Shaping an antibody interface against a CPCC domain

How does an antibody grip a surface where acidic side chains, hydrophobic groups and bare loop backbone lie side by side? Covering the hydrophobic groups is favorable, but any polar group that loses its water needs a new partner. That is the problem posed by this site on the cysteine-rich CPCC domain-containing protein from Pseudomonadota.

Target sequence: MTTKKESHLPCPCCESPTIGVRGDYEICPVCGWEDDPVQSDDPTFAGGANQSSLNEARKHWQTTKTKVH

Starting antibody Fv: VH: QVQLQESGPGLVKPSETLSLTCTVSGFSISSYKWHWVRQAPGKGLEWLGVIRSDGSADYNTPFTSRLTISVDTSKNQFSLKLSSVTAADTAVYYCARRRHKPGLHWGQGTLVTVSS VL: EIVLTQSPDFQSVTPKEKVTITCRASQSVRSALHWYQQKPDQSPKLLIKHATTLQSGIPSRFSGSGSGTDFTLTINSLEAEDAATYYCQQDLSRPLTFGQGTKLEIK

Predicted starting complex, target first:
């Protein structure tokens, strides 16, 4: 009877279950975060796949609910 | 399996616009960012820019005034337009994406010659 | 912009010899440094990812080392089919950049 299973991983930025393979540079459709494994391992690092660091992107999303880049 | 294929005219006249399209298969264009890279004959590889399916793009600094990358989600394609071309823009142009195996996954490339 | 400088630009090499190609980054790229092989009329082929990880299907005579700013690609026993141009590439940050290339020829 349970027909839906969450097979997706949480986005590092917004926590939505949108990521198929961890660290594969997949874009979260909810917040726009590109899943860069270096920025996940170092949340203070800006200028990777995303201009913002993960910490900055989390703060931006929490306060505005607008997509990051 | 072929996942990225470049297409477009192989010959472009100086001062005109070079236009190429990359057709993506096997993936939705919205799932990743999409890149253009080129290689002039006998020279190294040069990253041109990247686009997301929402139309936002980031360009390598030397190209910001001449390069437009665009996306057509209904056709699962993205495109490159380079204006005001010269012989220096003669190159093999590759479309690419990042993937779980780091580095770029490349198309076959298409040679574009700029000549009168 | 992170500039990658390879050495040497060109090398003529006898089969069975060890070949070493270096890549120096203008600032740290951590381990986000990759090596490609390109033969004439082909797209670049990934050999080594993350400085040291050999790609599946690549012969074990290829290896990579280094982190930060100084990286090395080694071919321990060169074969004729290894004649190609080799590039390092960083994808730590945009713009993505490539080394200028190292062309290997067989003597």
């Amino acid at each position: 009877m349970t027909t839906k299973k969450e097979s997706h991983l949480p986005c590092p930025c917004c926590e939505s279950p949108t990521i198929g393979v961890r660290g594969d540079y997949e874009i979260c459709p909810v917040c726009g975060w590109e899943d860069d494994p270096v920025q996940s391992d170092d949340p203070t690092f800006a200028g990777g796949a995303n201009q913002s660091s993960l910490n900055e992107a989390r703060k931006h999303w929490q306060t505005t609910k607008t997509k990051v880049h | 399996q072929v996942q990225l294929q470049e297409s477009g005219p192989g010959l472009v006249k100086p001062s005109e616009t070079l236009s190429l399209t990359c057709t993506v298969s096997g993936f939705s264009i919205s799932s990743y960012k999409w890149h253009w890279v080129r290689q002039a004959p006998g020279k190294g590889l040069e990253w041109l820019g990247v686009i997301r399916s929402d139309g936002s793009a980031d360009y390598n600094t030397p190209f910001t005034s001449r390069l437009t990358i665009s996306v057509d989600t209904s056709k699962n394609q993205f495109s490159l337009k380079l204006s005001s071309v010269t012989a220096a823009d003669t190159a093999v142009y590759y479309c690419a994406r990042r993937r779980h195996k780091p580095g770029l996954h490349w198309g076959q490339g298409t040679l574009v010659t700029v000549s009168s | 912009e992170i500039v990658l400088t390879q050495s040497p630009d060109f090398q003529s090499v006898t089969p069975k010899e060890k070949v070493t190609i270096t890549c120096r980054a203008s600032q740290s790229v951590r381990s986000a440094l990759h090596w490609y092989q390109q033969k004439p009329d082909q797209s670049p082929k990934l050999l080594i990812k993350h400085a040291t990880t050999l790609q599946s299907g690549i012969p074990s005579r290829f290896s990579g080392s280094g982190s930060g700013t100084d990286f090395t690609l080694t071919i321990n026993s060169l074969e004729a089919e290894d004649a190609a141009t080799y590039y390092c590439q960083q994808d730590l940050s945009r713009p993505l950049t490539f080394g200028q290339g190292t062309k290997l020829e067989i003597k």

All structures and binding changes here come from a computational model's assessment of each variant's interface, and none is measured. Binder residues are marked VH or VL, and numbering runs sequentially along each chain, with no antibody scheme applied. Each trial edits the incumbent, the best design so far, and is compared with it.

Trial 1. VH Y32 lies against target D24, Y25 and E26 and hydrogen-bonds to D24. Does VH Y32S make this antibody a better binder?

Prediction: No, a far worse one, and the starting design remains the incumbent. The variant cannot be placed reliably on the target, so its contacts are unknown. Serine is probably too small to replace the broad face of the ring.

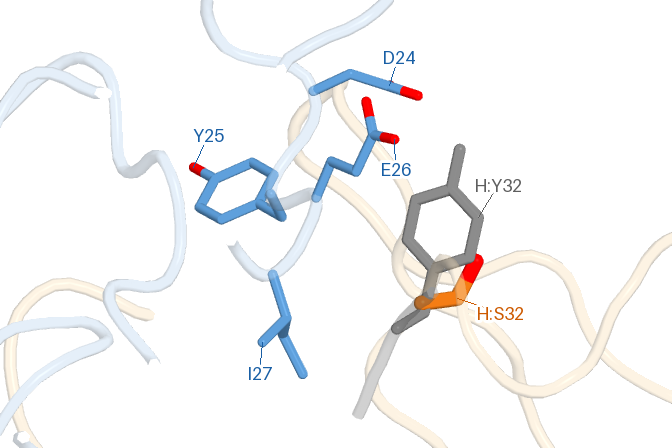
VH Y32S is laid onto the earlier pose beside target D24, Y25, E26 and I27, with the old side chain gray, the new one orange and target residues blue. In every panel, a dashed line is a polar contact in that particular model; only those that persist from model to model count as bonds in the text.

Trial 2. VH S56, in CDR-H2, only grazes target H69. What does VH S56N do to binding?

Prediction: It strengthens binding, and the edit is carried forward. Asparagine rests against target H69, which suggests that its extra reach is useful. Elsewhere, VH edits can evidently be felt across the interface: VL L92 gains a backbone hydrogen bond with target G48 and loses contact with target V38.

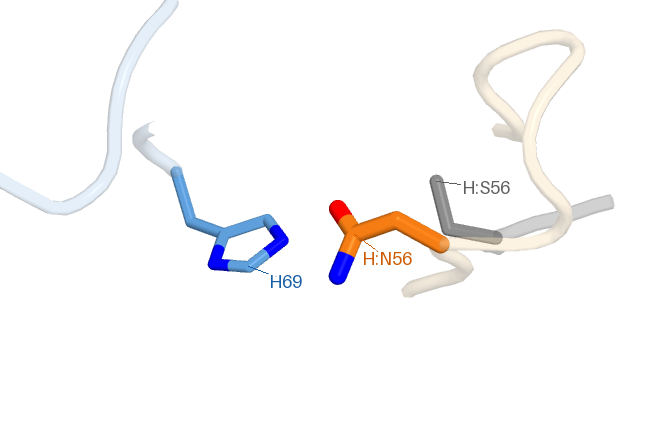
VH S56N is shown with target H69.

Trial 3. VH R52 contacts target I27 and G32 and hydrogen-bonds to target H69 and the backbone of G32 and V68. VH R98 lies against target Y25 and A49. Is the VH R52Y + VH R98K variant worth pursuing for binding?

Prediction: No, it is expected to bind far worse, and no trustworthy arrangement of the complex emerges. Neither tyrosine nor lysine reproduces arginine's flat array of hydrogen-bond donors. That may explain the loss, though the blame cannot be divided between the edits.

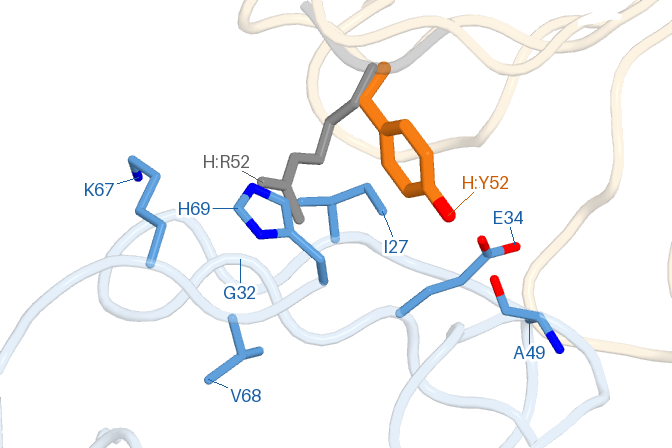
VH R52Y is laid onto the earlier pose near target I27, G32, V68 and H69.

Trial 4. VH K33 forms a salt bridge with target E34, touches target I27 and hydrogen-bonds to the backbone of target A49. VH N56 rests on target H69. Would VH K33N + VH N56Q be a gain or a loss for binding?

Prediction: A large loss. VH N33 hydrogen-bonds to target E34, and VH Q56 to target H69. New salt bridges, from VH R97 to target D24 and VL R94 to target E34, do not rescue the variant, while VH R52 loses target V68 and VH R98 loses target A49. Removing the lysine's charge and reach is a plausible cause, but it is not tested alone.

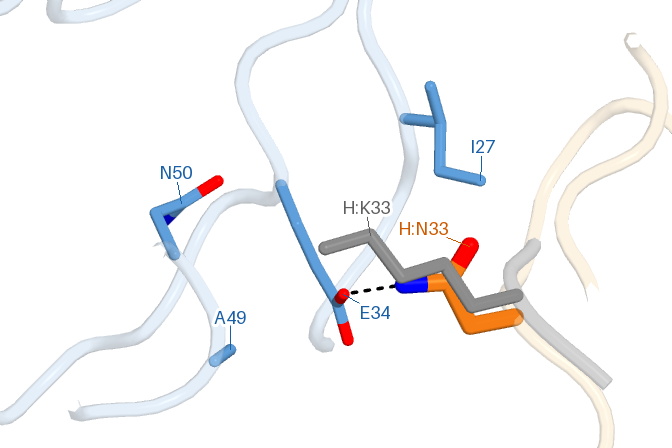
VH K33N is shown with target I27, E34, A49 and N50.

Trial 5. VH N56 contacts target H69, while VL A32 has no consistent partner. Which direction does affinity move with VH N56L + VL A32I?

Prediction: Upward, and both edits join the incumbent. Leucine keeps the contact with target H69, and isoleucine reaches target V38. VL R94 gains hydrogen bonds to the backbone of target G47 and G48, as VL L92 loses its bond to G48. More buried hydrophobic surface is a likely reason, although neither edit can be credited separately.

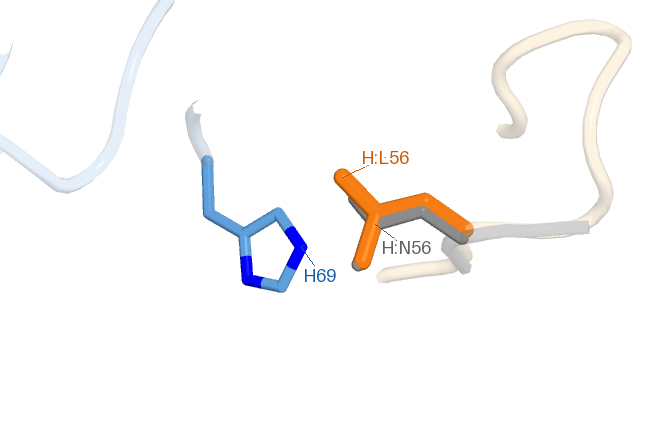
VH N56L is shown with target H69.

Trial 6. VH D54 makes only glancing contact with target K67. Does VH D54G make the incumbent a better binder?

Prediction: No, a far worse one. Glycine has no stable contact, and VH R52 now sits near the like charge of target K67 and loses its hydrogen bond to target G32. VL R94 also gives up its bonds to target G47 and G48. The aspartate may offset the two neighboring positive charges, and glycine may also loosen the loop.

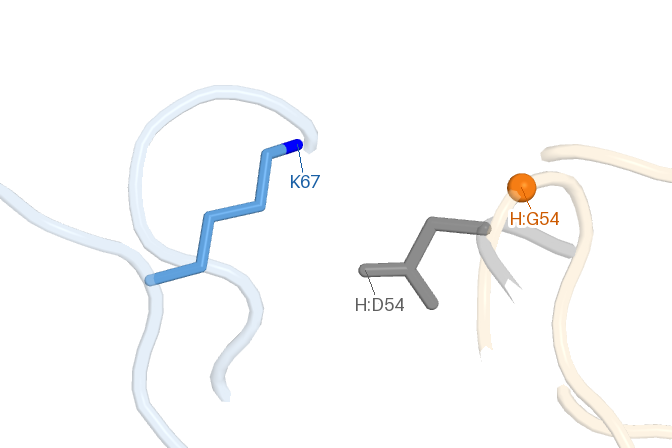
VH D54G is shown with target K67.

Trial 7. VH K33 pairs with target E34 and bonds to the backbone of target A49, while VH R52 bonds to the backbone of target G32 and V68. Both touch target I27. What does VH K33S + VH R52W do to binding?

Prediction: It weakens binding greatly, leaving the pose too uncertain to interpret. Serine is short and tryptophan is bulky and rigid, so the pair probably cannot supply what two long, flexible, positive side chains offer.

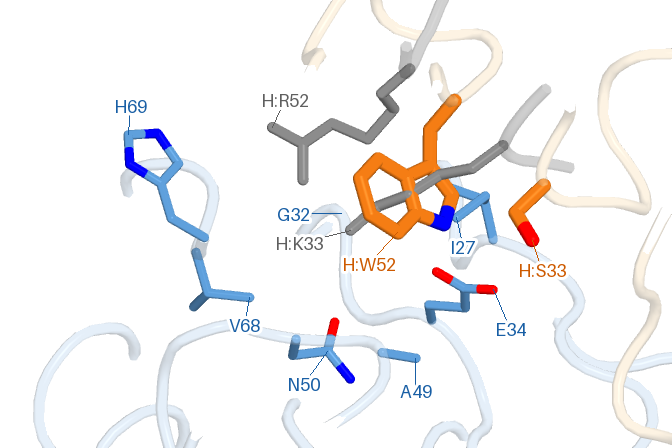
VH K33S + VH R52W is laid onto the earlier pose near target I27, G32, E34, A49 and V68.

Trial 8. VH P102, in CDR-H3, makes no lasting contact with the target. Is the VH P102Y variant worth pursuing for binding?

Prediction: Yes, it is expected to bind better, and it becomes the incumbent. Tyrosine has no lasting contact either. However, VH R98 gains a salt bridge with target E34, and VL R30 and VL I32 both meet target F45, although VL R94 loses its bonds to target G47 and G48. The benefit seems indirect, perhaps because replacing a rigid proline lets the loop settle differently.

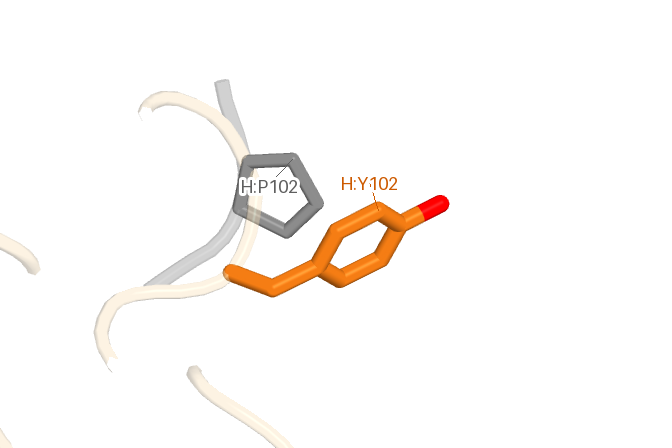
VH P102Y is shown with no target residue close enough to draw.

Trial 9. VH R98 lies against target Y25 and A49 and pairs with target E34. VH R99 just brushes target D24 and Y25. Would VH R98S + VH R99K be a gain or a loss for binding?

Prediction: A large loss, with no dependable pose to inspect. VH R98S is the likelier culprit, since it removes both charge and bulk from a well-connected position, but the paired edits leave this unproven.

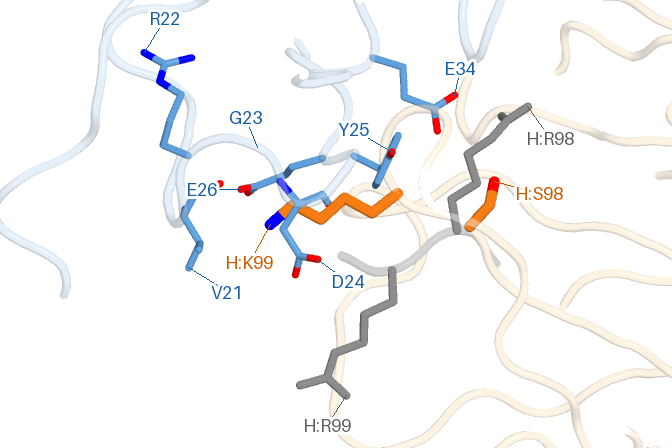
VH R98S + VH R99K is laid onto the earlier pose near target D24, Y25, E26 and E34.

Trial 10. VL I32 touches target V38 and F45. Suppose VL I32F is introduced: what happens to binding?

Prediction: Binding decreases, so isoleucine stays. Phenylalanine keeps target V38, but both it and VL R30 lose target F45, and VL L92 loses its bond to target G48. New contacts from VH Y32 to target D24 and VH Y102 to target P37 do not compensate. A branched side chain seems to fit this patch better than a larger, flat ring.

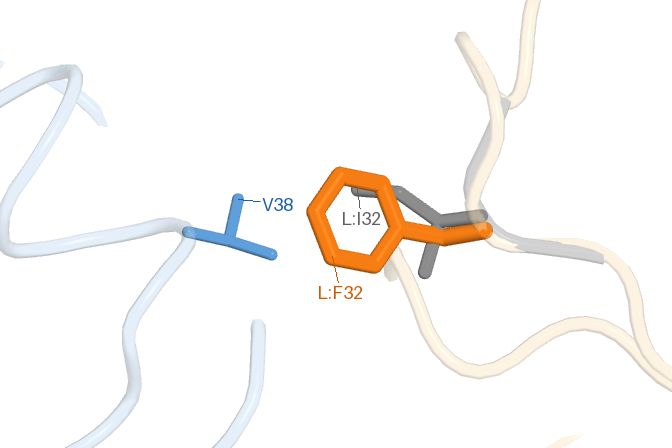
VL I32F is shown with target V38, the old binder laid onto the new pose.

Trial 11. VH H100 leans on target D24 and hydrogen-bonds to it through the binder's backbone. Which direction does affinity move with VH H100Q?

Prediction: Nowhere notable, and the incumbent stands. Glutamine preserves both interactions, though VL I32 slips away from target V38. The tolerance probably arises because a backbone hydrogen bond needs no particular side chain.

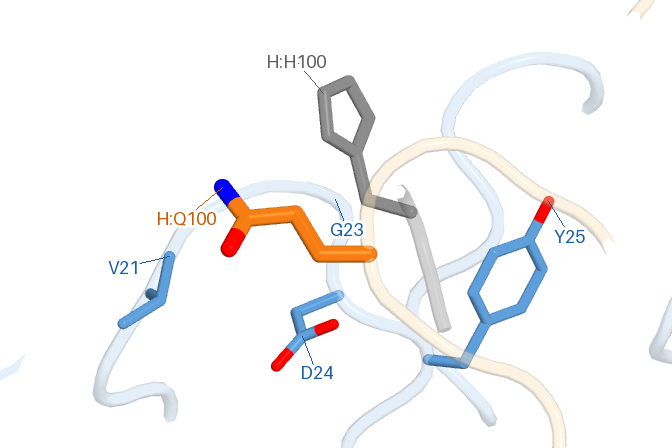
VH H100Q is shown with target V21, G23, D24 and Y25.

Trial 12. VH D58 hydrogen-bonds to target Q51. Does VH D58T make the incumbent a better binder?

Prediction: No, it is about the same, and the edit is not kept. Threonine only skims target Q51, and VL I32 again loses target V38. The original hydrogen bond may be worth little more than the bonds these groups could make with water.

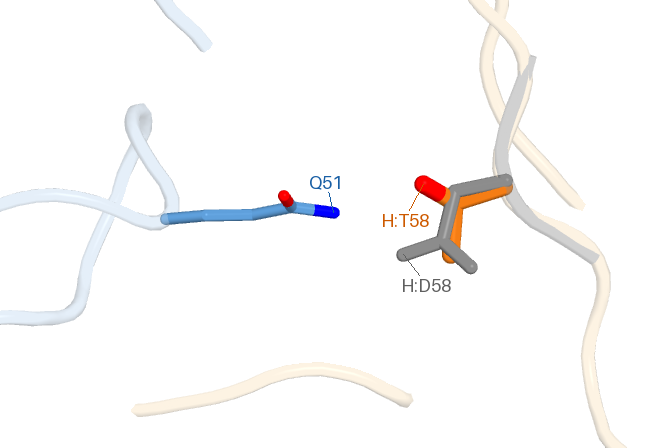
VH D58T is shown with target Q51.

Trial 13. In the incumbent, VH Y32 lies against target Y25 and E26. What does VH Y32Q do to binding?

Prediction: It weakens binding sharply. The pose shifts, and glutamine merely grazes target I27. VH S31 and VH R52 lose their hold on that residue, and VH R98 leaves target A49, while VH Y102 picks up target G23 and Y25. Together with the serine result, this suggests that the ring helps seat the binder in a way smaller polar side chains cannot.

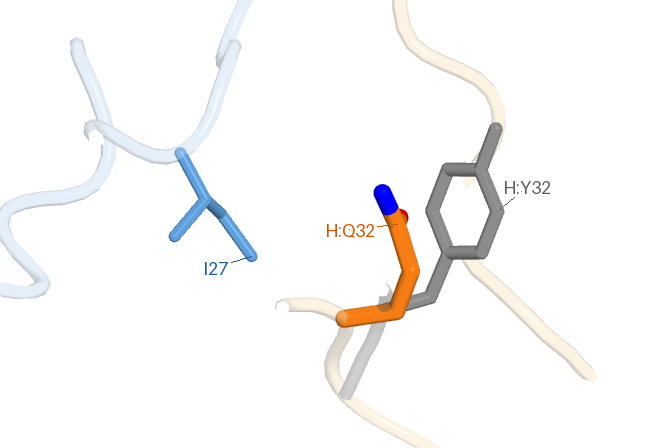
VH Y32Q is shown with target I27, the old binder laid onto the new pose.

Trial 14. VL R30 forms a salt bridge with target D42 and touches target F45. VL R94 hydrogen-bonds to the backbone of target A49. Is the VL R30Y + VL R94G variant worth pursuing for binding?

Prediction: No, it is expected to bind far worse. Tyrosine finds no consistent partner, and glycine makes a backbone hydrogen bond with target G47. VL I32 loses target F45, and VL L92 loses its bond to target G48. One or both arginines probably anchor VL on this acidic target.

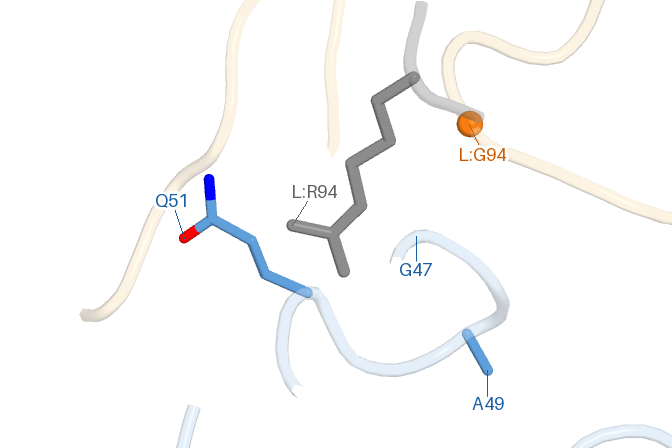
VL R94G is shown with target G47, A49 and Q51.

Trial 15. VL L92 contacts target F45 and shares a backbone hydrogen bond with target G48, which VL S93 scarcely reaches. Would VL L92W + VL S93M be a gain or a loss for binding?

Prediction: Neither one, so the incumbent stays. Tryptophan keeps both of leucine's interactions, and methionine remains peripheral. VL R30 and VL I32 lose target F45, so the added bulk may simply trade one contact for another.

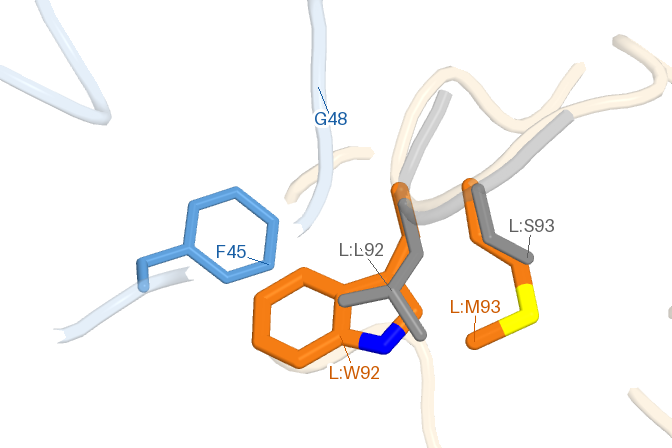
VL L92W + VL S93M is shown with target F45 and G48.

Trial 16. VH L56 rests against target H69. If VH L56S restores the starting residue, what happens to binding?

Prediction: Binding decreases greatly, and leucine stays. Serine hardly reaches target H69, and no other contact changes. This single edit supports the inference that the position needs enough side chain to cover the histidine ring.

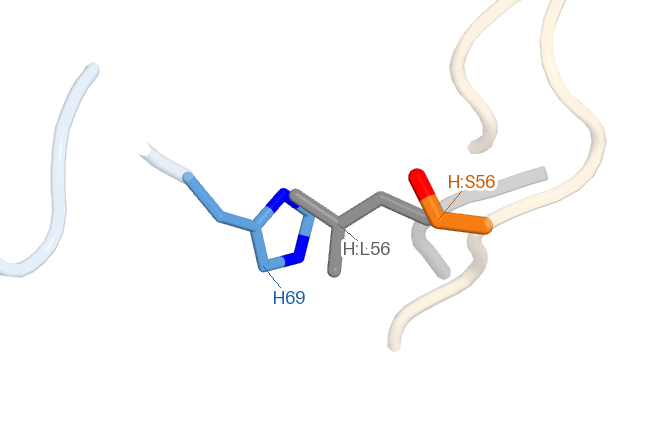
VH L56S is shown with target H69.

Trial 17. VH S31 shares a backbone-to-backbone hydrogen bond with target I27. Which direction does affinity move with VH S31K?

Prediction: It stays roughly put, and the edit is not kept. Lysine retains the bond and touches target E26 without forming a salt bridge, while VL I32 loses target V38. Merely placing a positive charge near an acid is apparently not enough.

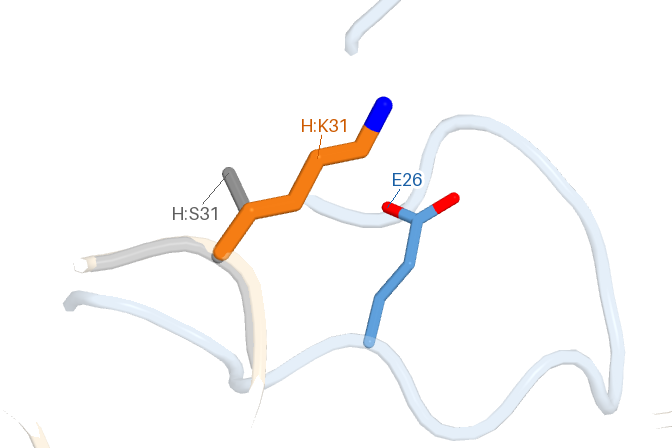
VH S31K is shown with target E26.

Trial 18. VH H100 rests on target D24 and bonds to it through the binder's backbone. Does VH H100S make the incumbent a better binder?

Prediction: No, it is much the same, and histidine stays. Serine keeps the hydrogen bond but gives up the packing. As with glutamine, the backbone appears to do the useful work.

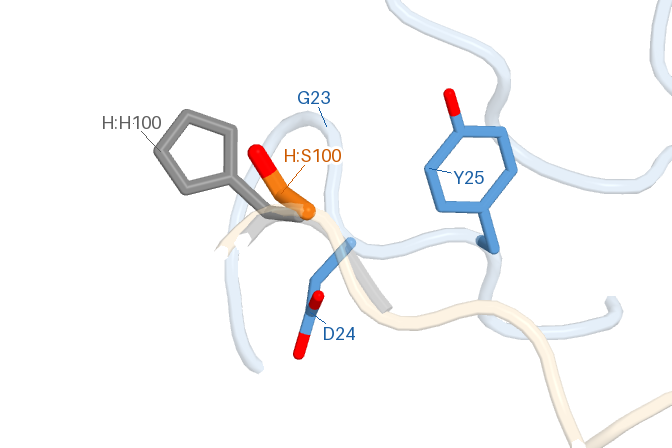
VH H100S is shown with target G23, D24 and Y25.

The best design overall is the incumbent from trial 8, which differs from the start by VH S56L + VH P102Y + VL A32I. It is predicted to bind far better than the start, and its interface is modelled with confidence.

Final sequence: VH: QVQLQESGPGLVKPSETLSLTCTVSGFSISSYKWHWVRQAPGKGLEWLGVIRSDGLADYNTPFTSRLTISVDTSKNQFSLKLSSVTAADTAVYYCARRRHKYGLHWGQGTLVTVSS VL: EIVLTQSPDFQSVTPKEKVTITCRASQSVRSILHWYQQKPDQSPKLLIKHATTLQSGIPSRFSGSGSGTDFTLTINSLEAEDAATYYCQQDLSRPLTFGQGTKLEIK

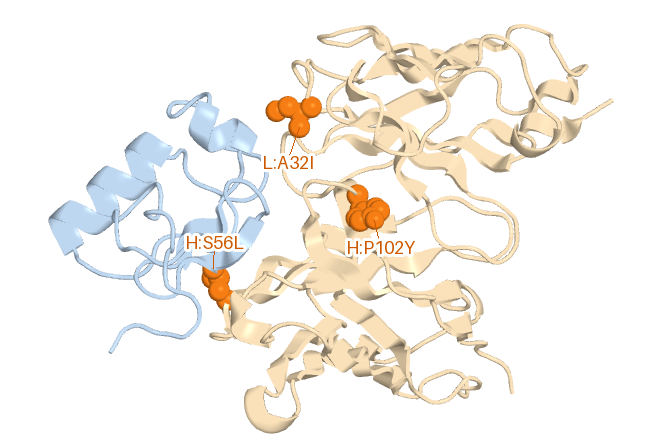
The whole final complex is shown with the target pale blue, the binder pale orange and the side chains that differ from the start as orange spheres.

What does this target want from a binder? The predictions favor long, positive side chains with specific partners: VH K33 and VH R98 at target E34, VL R30 at target D42, and VH R52 and VL R94 at the target's backbone. These are edited only in pairs with another change, so their individual weights are unknown. An acidic VH D54 is also favored, probably to balance VH R52 near target K67.

For packing, the predictions favor tyrosine at VH 32 against target Y25 and E26, a side chain with leucine's reach at VH 56 against target H69, and branched isoleucine at VL 32 against target V38 and F45. Tyrosine is preferred to proline at VH 102, even without direct contact.

VH 31, VH 100 and VL 92 tolerate the replacements tried, all of which keep their backbone hydrogen bonds, and VH 58 and VL 93 also show some freedom. The predictions argue against stripping out the charged network, putting a smaller polar residue at VH 32, shrinking VH 56 to serine, or enlarging VL 32 to phenylalanine.